The starting design was an antibody Fv set against Cse2/CasB, a type I-E CRISPR-associated protein. All structures and binding outcomes here came from a predictive model, and none was measured in an experiment.

Target: MSDTIQKKLMILNDSHKKIIDEWFSMLQQRQCKFNGINYNGRKLRAELRRVSLSELIILQDGYTILANKLLNNDSKLAQTDIHYHALQILVNVAVFAELNNDKAPFAAQLSEKVKGGERNYLSKLRFERLLNSETPEEFCQRLIRAVKLRGEKGVNLTSLADGIFLWMQEWYAREHNWPANTNPLKRFSTRWAMDYFSTKNNTKE

Starting design: VH: EVQLQESGAELMKPGASVKISCKATGYSITNGAIEWIKQRPGHSLEWIGEILLYLGRTYYNEKVKGKVTFTADASSNTAYMQLSSLTSEDSAVYYCARANGFYNYWGQGTTLTVSS VL: DIELTQSPATLSVTPGDSVSLSCRASQSVFLYLHWYQQKSHESPRLLIKYAKVLESGIPSRFSGSGSGTDFTLSINSVETEDFGVYFCQQRYSGPYTFGGGTKLDIK

Predicted structure:
Amino acid sequence: MSDTIQKKLMILNDSHKKIIDEWFSMLQQRQCKFNGINYNGRKLRAELRRVSLSELIILQDGYTILANKLLNNDSKLAQTDIHYHALQILVNVAVFAELNNDKAPFAAQLSEKVKGGERNYLSKLRFERLLNSETPEEFCQRLIRAVKLRGEKGVNLTSLADGIFLWMQEWYAREHNWPANTNPLKRFSTRWAMDYFSTKNNTKE
Amino acid sequence: EVQLQESGAELMKPGASVKISCKATGYSITNGAIEWIKQRPGHSLEWIGEILLYLGRTYYNEKVKGKVTFTADASSNTAYMQLSSLTSEDSAVYYCARANGFYNYWGQGTTLTVSS
Amino acid sequence: DIELTQSPATLSVTPGDSVSLSCRASQSVFLYLHWYQQKSHESPRLLIKYAKVLESGIPSRFSGSGSGTDFTLSINSVETEDFGVYFCQQRYSGPYTFGGGTKLDIK
């Protein structure tokens, strides 16, 4: 798995990956330092998990810590309503991940077989519904479900995050009647479908 | 240290066009959105629209469709708003603002007066 | 378009009074509602973001509450520097509309 060619991300880069990975690691620890301040990361994680979907996440220190580090002048990630909304979705979803597992793209991880059986972690039908989410709230809810189904196997947080940013960008474009990207390899649904239905994951091996 | 400096007051005749500038210092406008807000005397603030340099896209309030054009120059870190076919209804103060989920930085405002 | 209705239009108070300003949205904007203060001949100034979060440098006598459609800006013990016009803005769905404003006047 370490020899797997890493697929190029659409929105995020390696600097963003480092920030997200460090933030997630902090949430697993009872005592940690982030940006010079001491935190109880497990308490922050519990607070994030307790809040209702989307709305109250904005008020939590666990969200603010990531927002200040990821969305600032130095990170070179754009700072727009799209990006703040995408970050809110990311935090709502990522807090339910048990492990940061970057061995494969997130959508490919959803097609892995449960405990040597014939069933994928997320069924094909449910994956197609996820791809066809109509609102940010619906997308967020379906992502939380998918992450929970992975359980102890964990999820690729950066791949998940990159998809969330891309999905939000496309949703924003639809809401503003901007043209869709004509290159199918740059579209959210195509990229995640290619990962989910990859021949490597669907071989009899 | 973030500052937005707008161009000076304009006195224009009906039918003319005007271009208002918004120069940013302390951050790169390529990393975010610049939004424009209109305020007529005695009226509330009116959102005109935005330029998202990150995406190379613009979005206009439907009420100003065909009236307003946004552009920007990354090398000078300056955003522009052009208003065309001016009428007395365009007399207002125009603000630019940095949009990162809210407006924590505003230009000082450009007063446009359109009189016959 | 999401309409924001602010009330009252004008509120006359004496320094030291406590006040509440209302902003009502025509549909839910969740917490994507922000409050600005505008003094005469000045640019607006951010006070409260996301309905409830005080902006850095804003005095603690300001506070915000509400979510969804009903929002309140509260000022405990109004000071002379607080007189001006207060606007709410929603940023849930474009166009990002403002309320009509509440003018806070000295009595």

Residues are numbered sequentially along each chain, without an antibody numbering scheme. The heavy chain lay against the target's loop around Gln79, with CDR-H2 also reaching His176 and Trp178. The light chain covered target Glu55 to Leu59, and light-chain Arg91 formed a salt bridge with target Asp81. Each step altered the template, meaning the best design so far.

## Step 1: Heavy-chain position 32

Heavy-chain Gly32→Lys was predicted to diminish binding sharply. This CDR-H1 glycine had only grazed target Gln79 and Thr80, and with lysine the complex could not be placed reliably. A long, charged side chain may have been hard to accommodate here. The template stayed as it was.

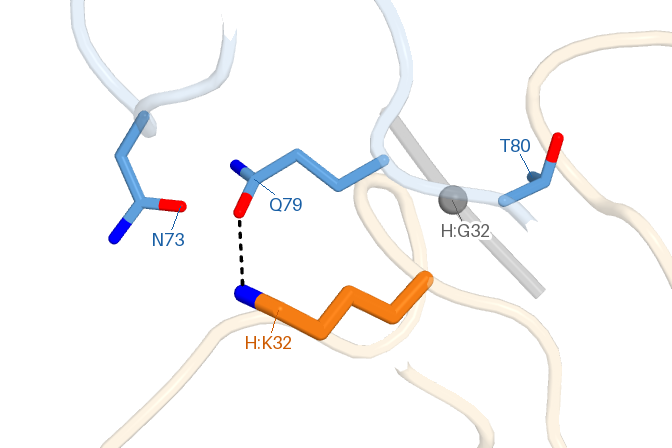
Heavy-chain Gly32→Lys near target Asn73, Gln79 and Thr80, with the old side chain gray, the new one orange and target residues blue. Throughout, dashed lines are the polar contacts of just the one model drawn; the text counts only contacts that most of the models share.

## Step 2: Heavy-chain position 52

With heavy-chain Leu52→Tyr, the design was expected to be a far weaker binder. The CDR-H2 leucine had rested against target Thr80 and Trp178, whereas tyrosine yielded no dependable binding arrangement. Its larger, more polar side chain perhaps fitted that space poorly. Leucine remained.

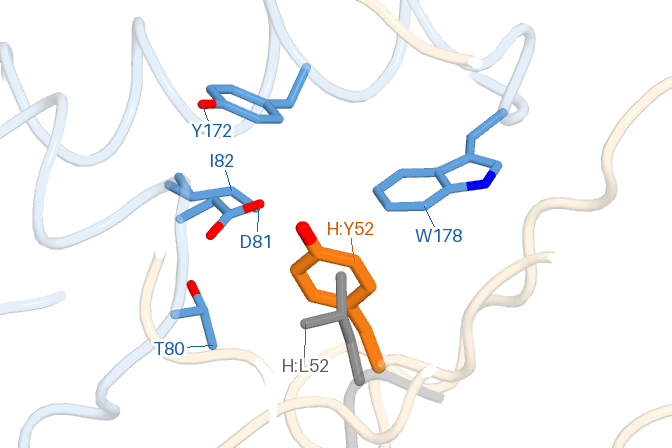
Heavy-chain Leu52→Tyr with target Thr80, Asp81, Ile82, Tyr172 and Trp178.

## Step 3: Heavy-chain 59 and light-chain 32

Together, heavy-chain Tyr59→Phe and light-chain Tyr32→Ile were predicted to diminish binding greatly. In CDR-H2, phenylalanine preserved the packing against target His176 and Trp178. In CDR-L1, isoleucine lost tyrosine's hydrogen bond to target Gln88 and found no lasting contact. That loss was a plausible cause, but the pairing prevented separating the effects. Neither change was kept.

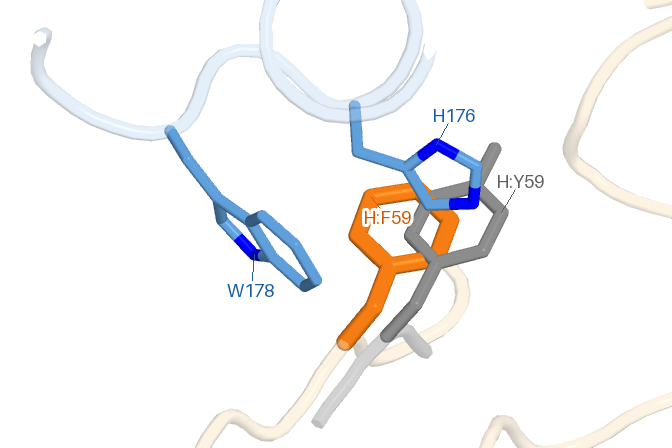
Heavy-chain Tyr59→Phe beside target His176 and Trp178.

## Step 4: Light-chain position 31

Light-chain Leu31→Tyr was predicted to boost binding. Like leucine, this CDR-L1 tyrosine lay against target Glu55 and Leu56, but it also hydrogen-bonded to target Gln88. Elsewhere, light-chain Tyr92 gained packing against target Glu137. The longer side chain may have helped by spanning more of the surface. This design became the template.

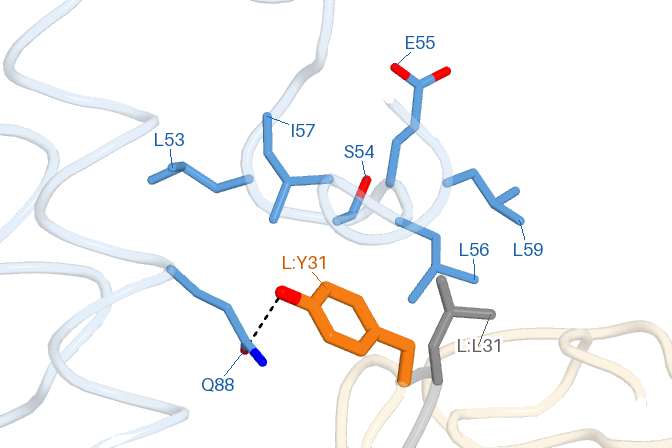
Light-chain Leu31→Tyr among target Leu53 to Ile57, Leu59 and Gln88.

## Step 5: Light-chain position 92

A much weaker binder was expected from light-chain Tyr92→Phe. The CDR-L3 tyrosine had touched target His85 and Glu137 and hydrogen-bonded to the latter, while phenylalanine held no stable contact. Since these side chains differ only by a hydroxyl, that group probably anchored the ring. Tyrosine was retained.

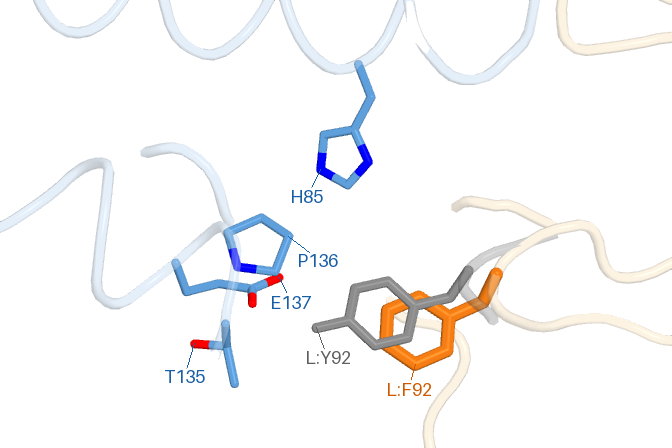
Light-chain Tyr92→Phe near target His85, Thr135, Pro136 and Glu137.

## Step 6: Heavy-chain position 100

Heavy-chain Asn100→Leu left predicted binding about the same. Both residues leaned on target Gln79 from CDR-H3, suggesting that this contact needed a similar size more than it needed an amide. The template kept asparagine.

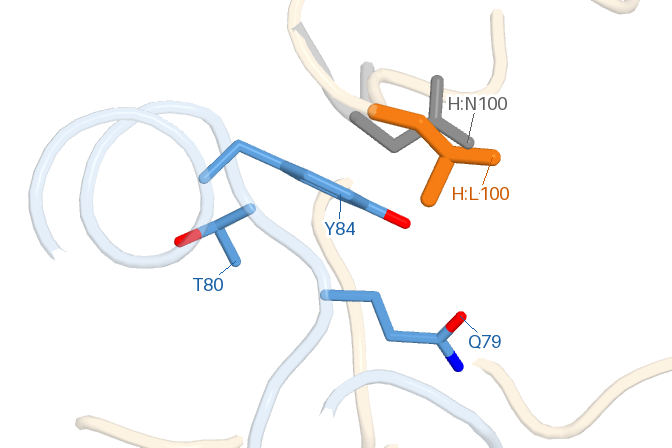
Heavy-chain Asn100→Leu with target Gln79, Thr80 and Tyr84.

## Step 7: Light-chain position 32

Light-chain Tyr32→Ser was expected to make a far weaker binder. In this template, tyrosine lay against target His85 and hydrogen-bonded to both His85 and Gln88. Serine sustained none of this, and light-chain Tyr92 also lost its bond to target Glu137. A hydroxyl apparently achieved little without the ring to carry it to the target. The change was dropped.

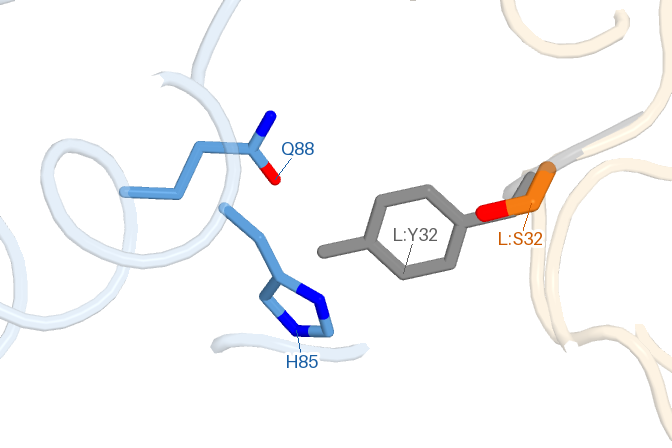
Light-chain Tyr32→Ser facing target His85 and Gln88.

## Step 8: Heavy-chain position 31

Predicted binding hardly moved with heavy-chain Asn31→Val. This CDR-H1 residue hydrogen-bonded to target Gln79 backbone to backbone, so valine could make the same bond, which probably explained the tolerance. Asparagine stayed in the template.

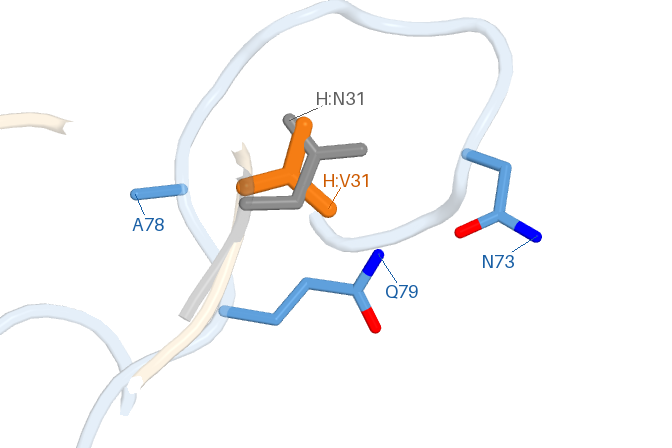
Heavy-chain Asn31→Val near target Asn73, Ala78 and Gln79.

## Step 9: Heavy-chain position 52

Heavy-chain Leu52→Lys was predicted to diminish binding severely. Lysine still touched target Thr80, and it added packing against Ile82 and Tyr172, a hydrogen bond to Tyr172 and a salt bridge with Asp81. However, leucine's contact with target Trp178 vanished, as did the bond from the heavy-chain Gly101 backbone to target Asp81.

New contacts need not repay the cost of taking a charge out of water. Together with the tyrosine result, this suggested a site suited to a compact, nonpolar side chain. Leucine was kept.

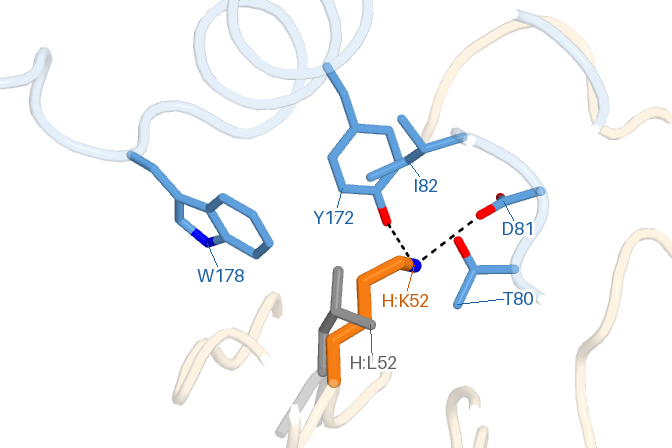
Heavy-chain Leu52→Lys with target Thr80, Asp81, Ile82, Tyr172 and Trp178.

## Step 10: Heavy-chain position 59

After heavy-chain Tyr59→Glu, the design was expected to be a much weaker binder. Tyrosine had sat against target His176 and Trp178, but glutamate gave no reliable placement of the complex. Trading a broad ring for a charged group probably suited these aromatic neighbours poorly. The template was unchanged.

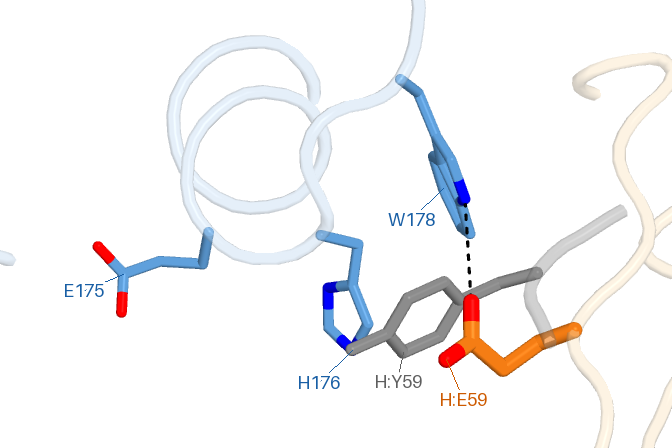
Heavy-chain Tyr59→Glu near target Glu175, His176 and Trp178.

## Step 11: Heavy-chain position 54

A stronger binder was expected from heavy-chain Tyr54→Asp. The CDR-H2 tyrosine had touched target Ala78 and His83, and aspartate kept only Ala78. Heavy-chain Asn31 traded its backbone-to-backbone bond for hydrogen bonds to the backbone of target Asn72 and Gln79, while heavy-chain Thr58 lost its backbone bond to target Trp178.

Aspartate's own contacts did not explain the gain, though removing the ring may have let the neighbouring loops settle differently. The change entered the template.

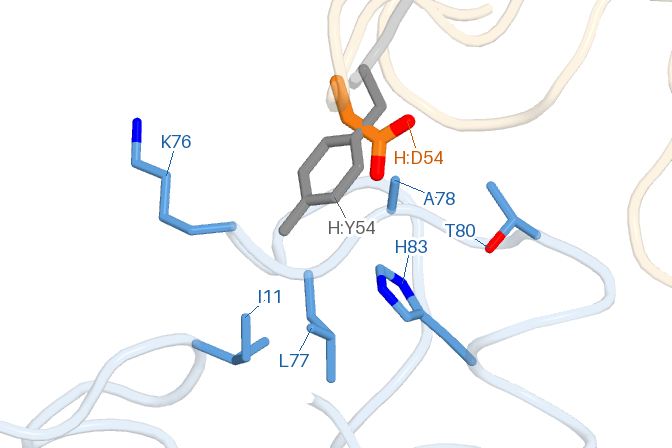
Heavy-chain Tyr54→Asp with target Lys76, Leu77, Ala78, Thr80 and His83.

## Step 12: Light-chain positions 30 and 96

Light-chain Phe30→His and Tyr96→Lys were jointly predicted to boost binding. In CDR-L1, histidine preserved the packing against target Glu137 and added a hydrogen bond that phenylalanine could not offer. In CDR-L3, lysine matched tyrosine's packing and hydrogen bond with target Tyr172.

Nearby, light-chain Ser93 exchanged its hydrogen bond to target Glu175 for packing against Trp171 and Glu175, and the light-chain Gly94 backbone bonded to target His176. Neither change could be credited alone, and both were carried forward.

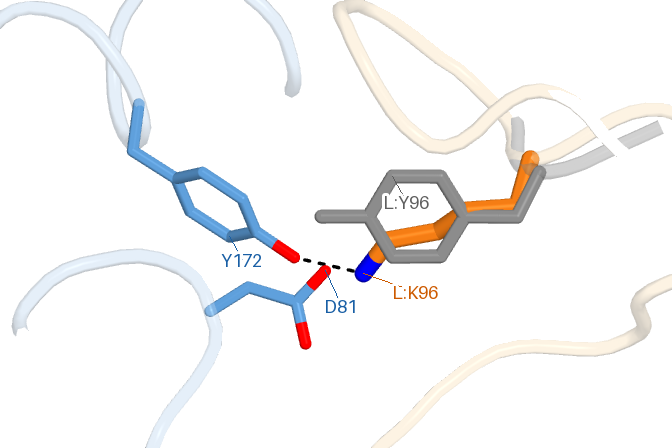
Light-chain Tyr96→Lys beside target Asp81 and Tyr172.

## Step 13: Heavy-chain position 32

Heavy-chain Gly32→Phe made little difference to predicted binding. Phenylalanine settled against target Gln79, which glycine had only brushed, while heavy-chain Asn31 gave up its bonds to the backbone of target Asn72, Asn73 and Gln79 for a backbone-to-backbone bond with Gln79. Since a ring was tolerated, lysine's earlier effect may have reflected charge more than bulk, although the templates differed. Glycine remained.

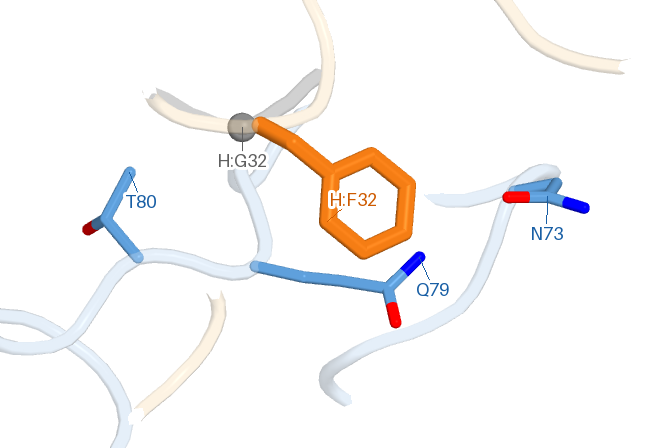
Heavy-chain Gly32→Phe near target Asn73, Gln79 and Thr80.

## Step 14: Light-chain position 32

With light-chain Tyr32→Asn, a weaker binder was expected. Tyrosine's packing and hydrogen bonds with target His85 and Gln88 disappeared, and neighbouring light-chain Tyr31 lost its bond to Gln88 too. Like serine, asparagine was polar but probably too short. The template retained tyrosine.

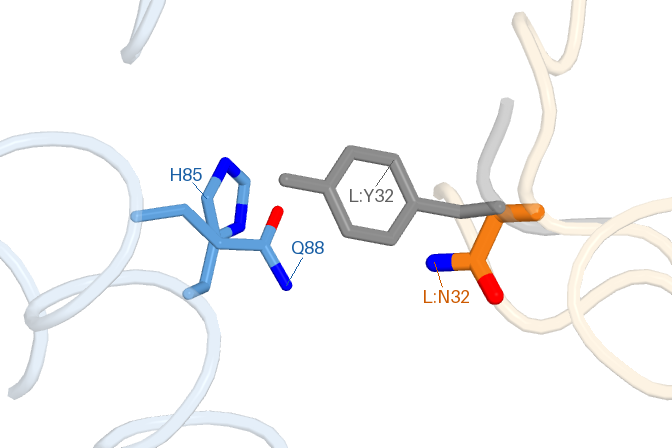
Light-chain Tyr32→Asn facing target His85 and Gln88.

## Step 15: Light-chain positions 31 and 32

Combining light-chain Tyr31→Ser and Tyr32→Ile was predicted to diminish binding steeply. Serine merely skimmed target Ser54 and Leu56, while isoleucine kept no consistent contact, so neither bonded to target Gln88. Light-chain Tyr92 and Ser93 also lost their packing against target Trp171. The pattern fitted the other changes at position 32, but serine's share could not be isolated. Both changes were set aside.

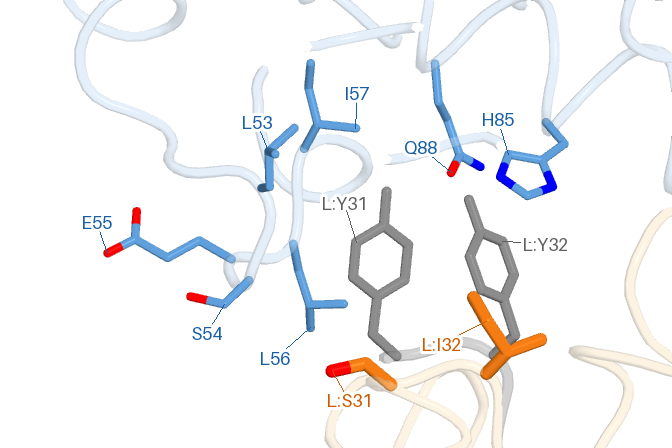
Light-chain Tyr31→Ser and Tyr32→Ile with target Leu53 to Ile57, His85 and Gln88.

## Step 16: Heavy-chain position 58

For heavy-chain Thr58→Ala, predicted binding was essentially unchanged. Either CDR-H2 residue made only glancing contact with target Trp178, so the side chain seemed to contribute little. Threonine was kept.

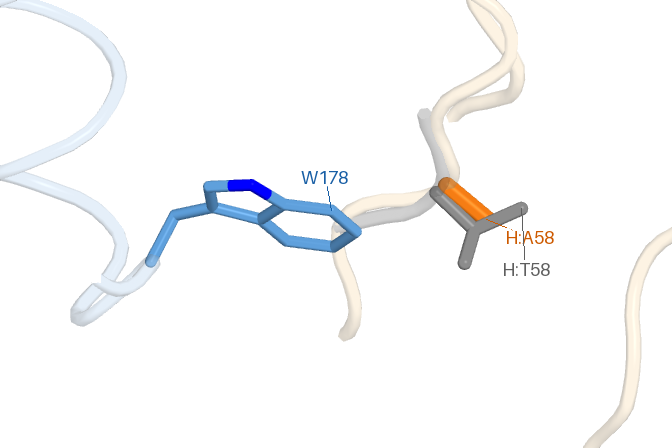
Heavy-chain Thr58→Ala beside target Trp178.

## Step 17: Light-chain position 31

Light-chain Tyr31→Met was expected to give a comparable binder. Methionine replaced tyrosine's firmer packing and hydrogen bond with light contact along target Leu53 to Ile58 and at Gln88. The hydrogen bond therefore appeared dispensable, and tyrosine's advantage over leucine may have come from reach, which methionine shares. The template kept tyrosine.

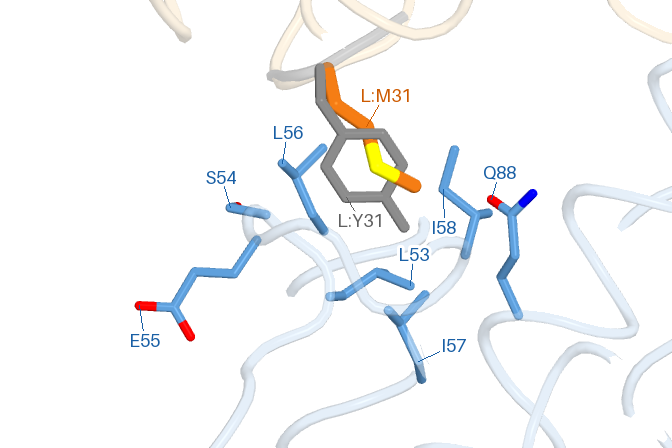
Light-chain Tyr31→Met among target Leu53 to Ile58 and Gln88.

## The resulting design

The best design came from step 12 and carried heavy-chain Tyr54→Asp with light-chain Phe30→His, Leu31→Tyr and Tyr96→Lys. It was expected to be a far stronger binder than the start, and its interface was modelled with confidence.

Final design: VH: EVQLQESGAELMKPGASVKISCKATGYSITNGAIEWIKQRPGHSLEWIGEILLDLGRTYYNEKVKGKVTFTADASSNTAYMQLSSLTSEDSAVYYCARANGFYNYWGQGTTLTVSS VL: DIELTQSPATLSVTPGDSVSLSCRASQSVHYYLHWYQQKSHESPRLLIKYAKVLESGIPSRFSGSGSGTDFTLSINSVETEDFGVYFCQQRYSGPKTFGGGTKLDIK

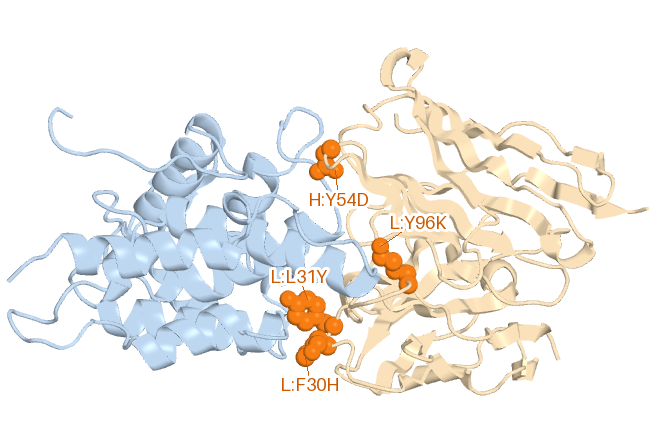
The whole final complex, with the target pale blue, the binder pale orange and side chains that differ from the start as orange spheres.

## What the predictions favored

On the light chain, the predictions favored tyrosines that both packed and hydrogen-bonded: Tyr32 at target His85 and Gln88, and Tyr92 at target Glu137. Position 31 suited a long side chain, tyrosine or methionine, near target Glu55 and Leu56. His30 and Lys96 were favored as a pair, facing target Glu137 and Tyr172. Arg91 bridged to target Asp81 in both the starting and final designs but was never varied.

On the heavy chain, they favored compact, nonpolar Leu52 at target Thr80, aromatic Tyr59 at target His176 and Trp178, and aspartate over tyrosine at position 54. Positions 31, 58 and 100 tolerated the replacements tried.

The predictions argued against shortening light-chain Tyr32 or removing the hydroxyl of light-chain Tyr92, and on the heavy chain against lysine at 32 or 52, tyrosine at 52 and glutamate at 59.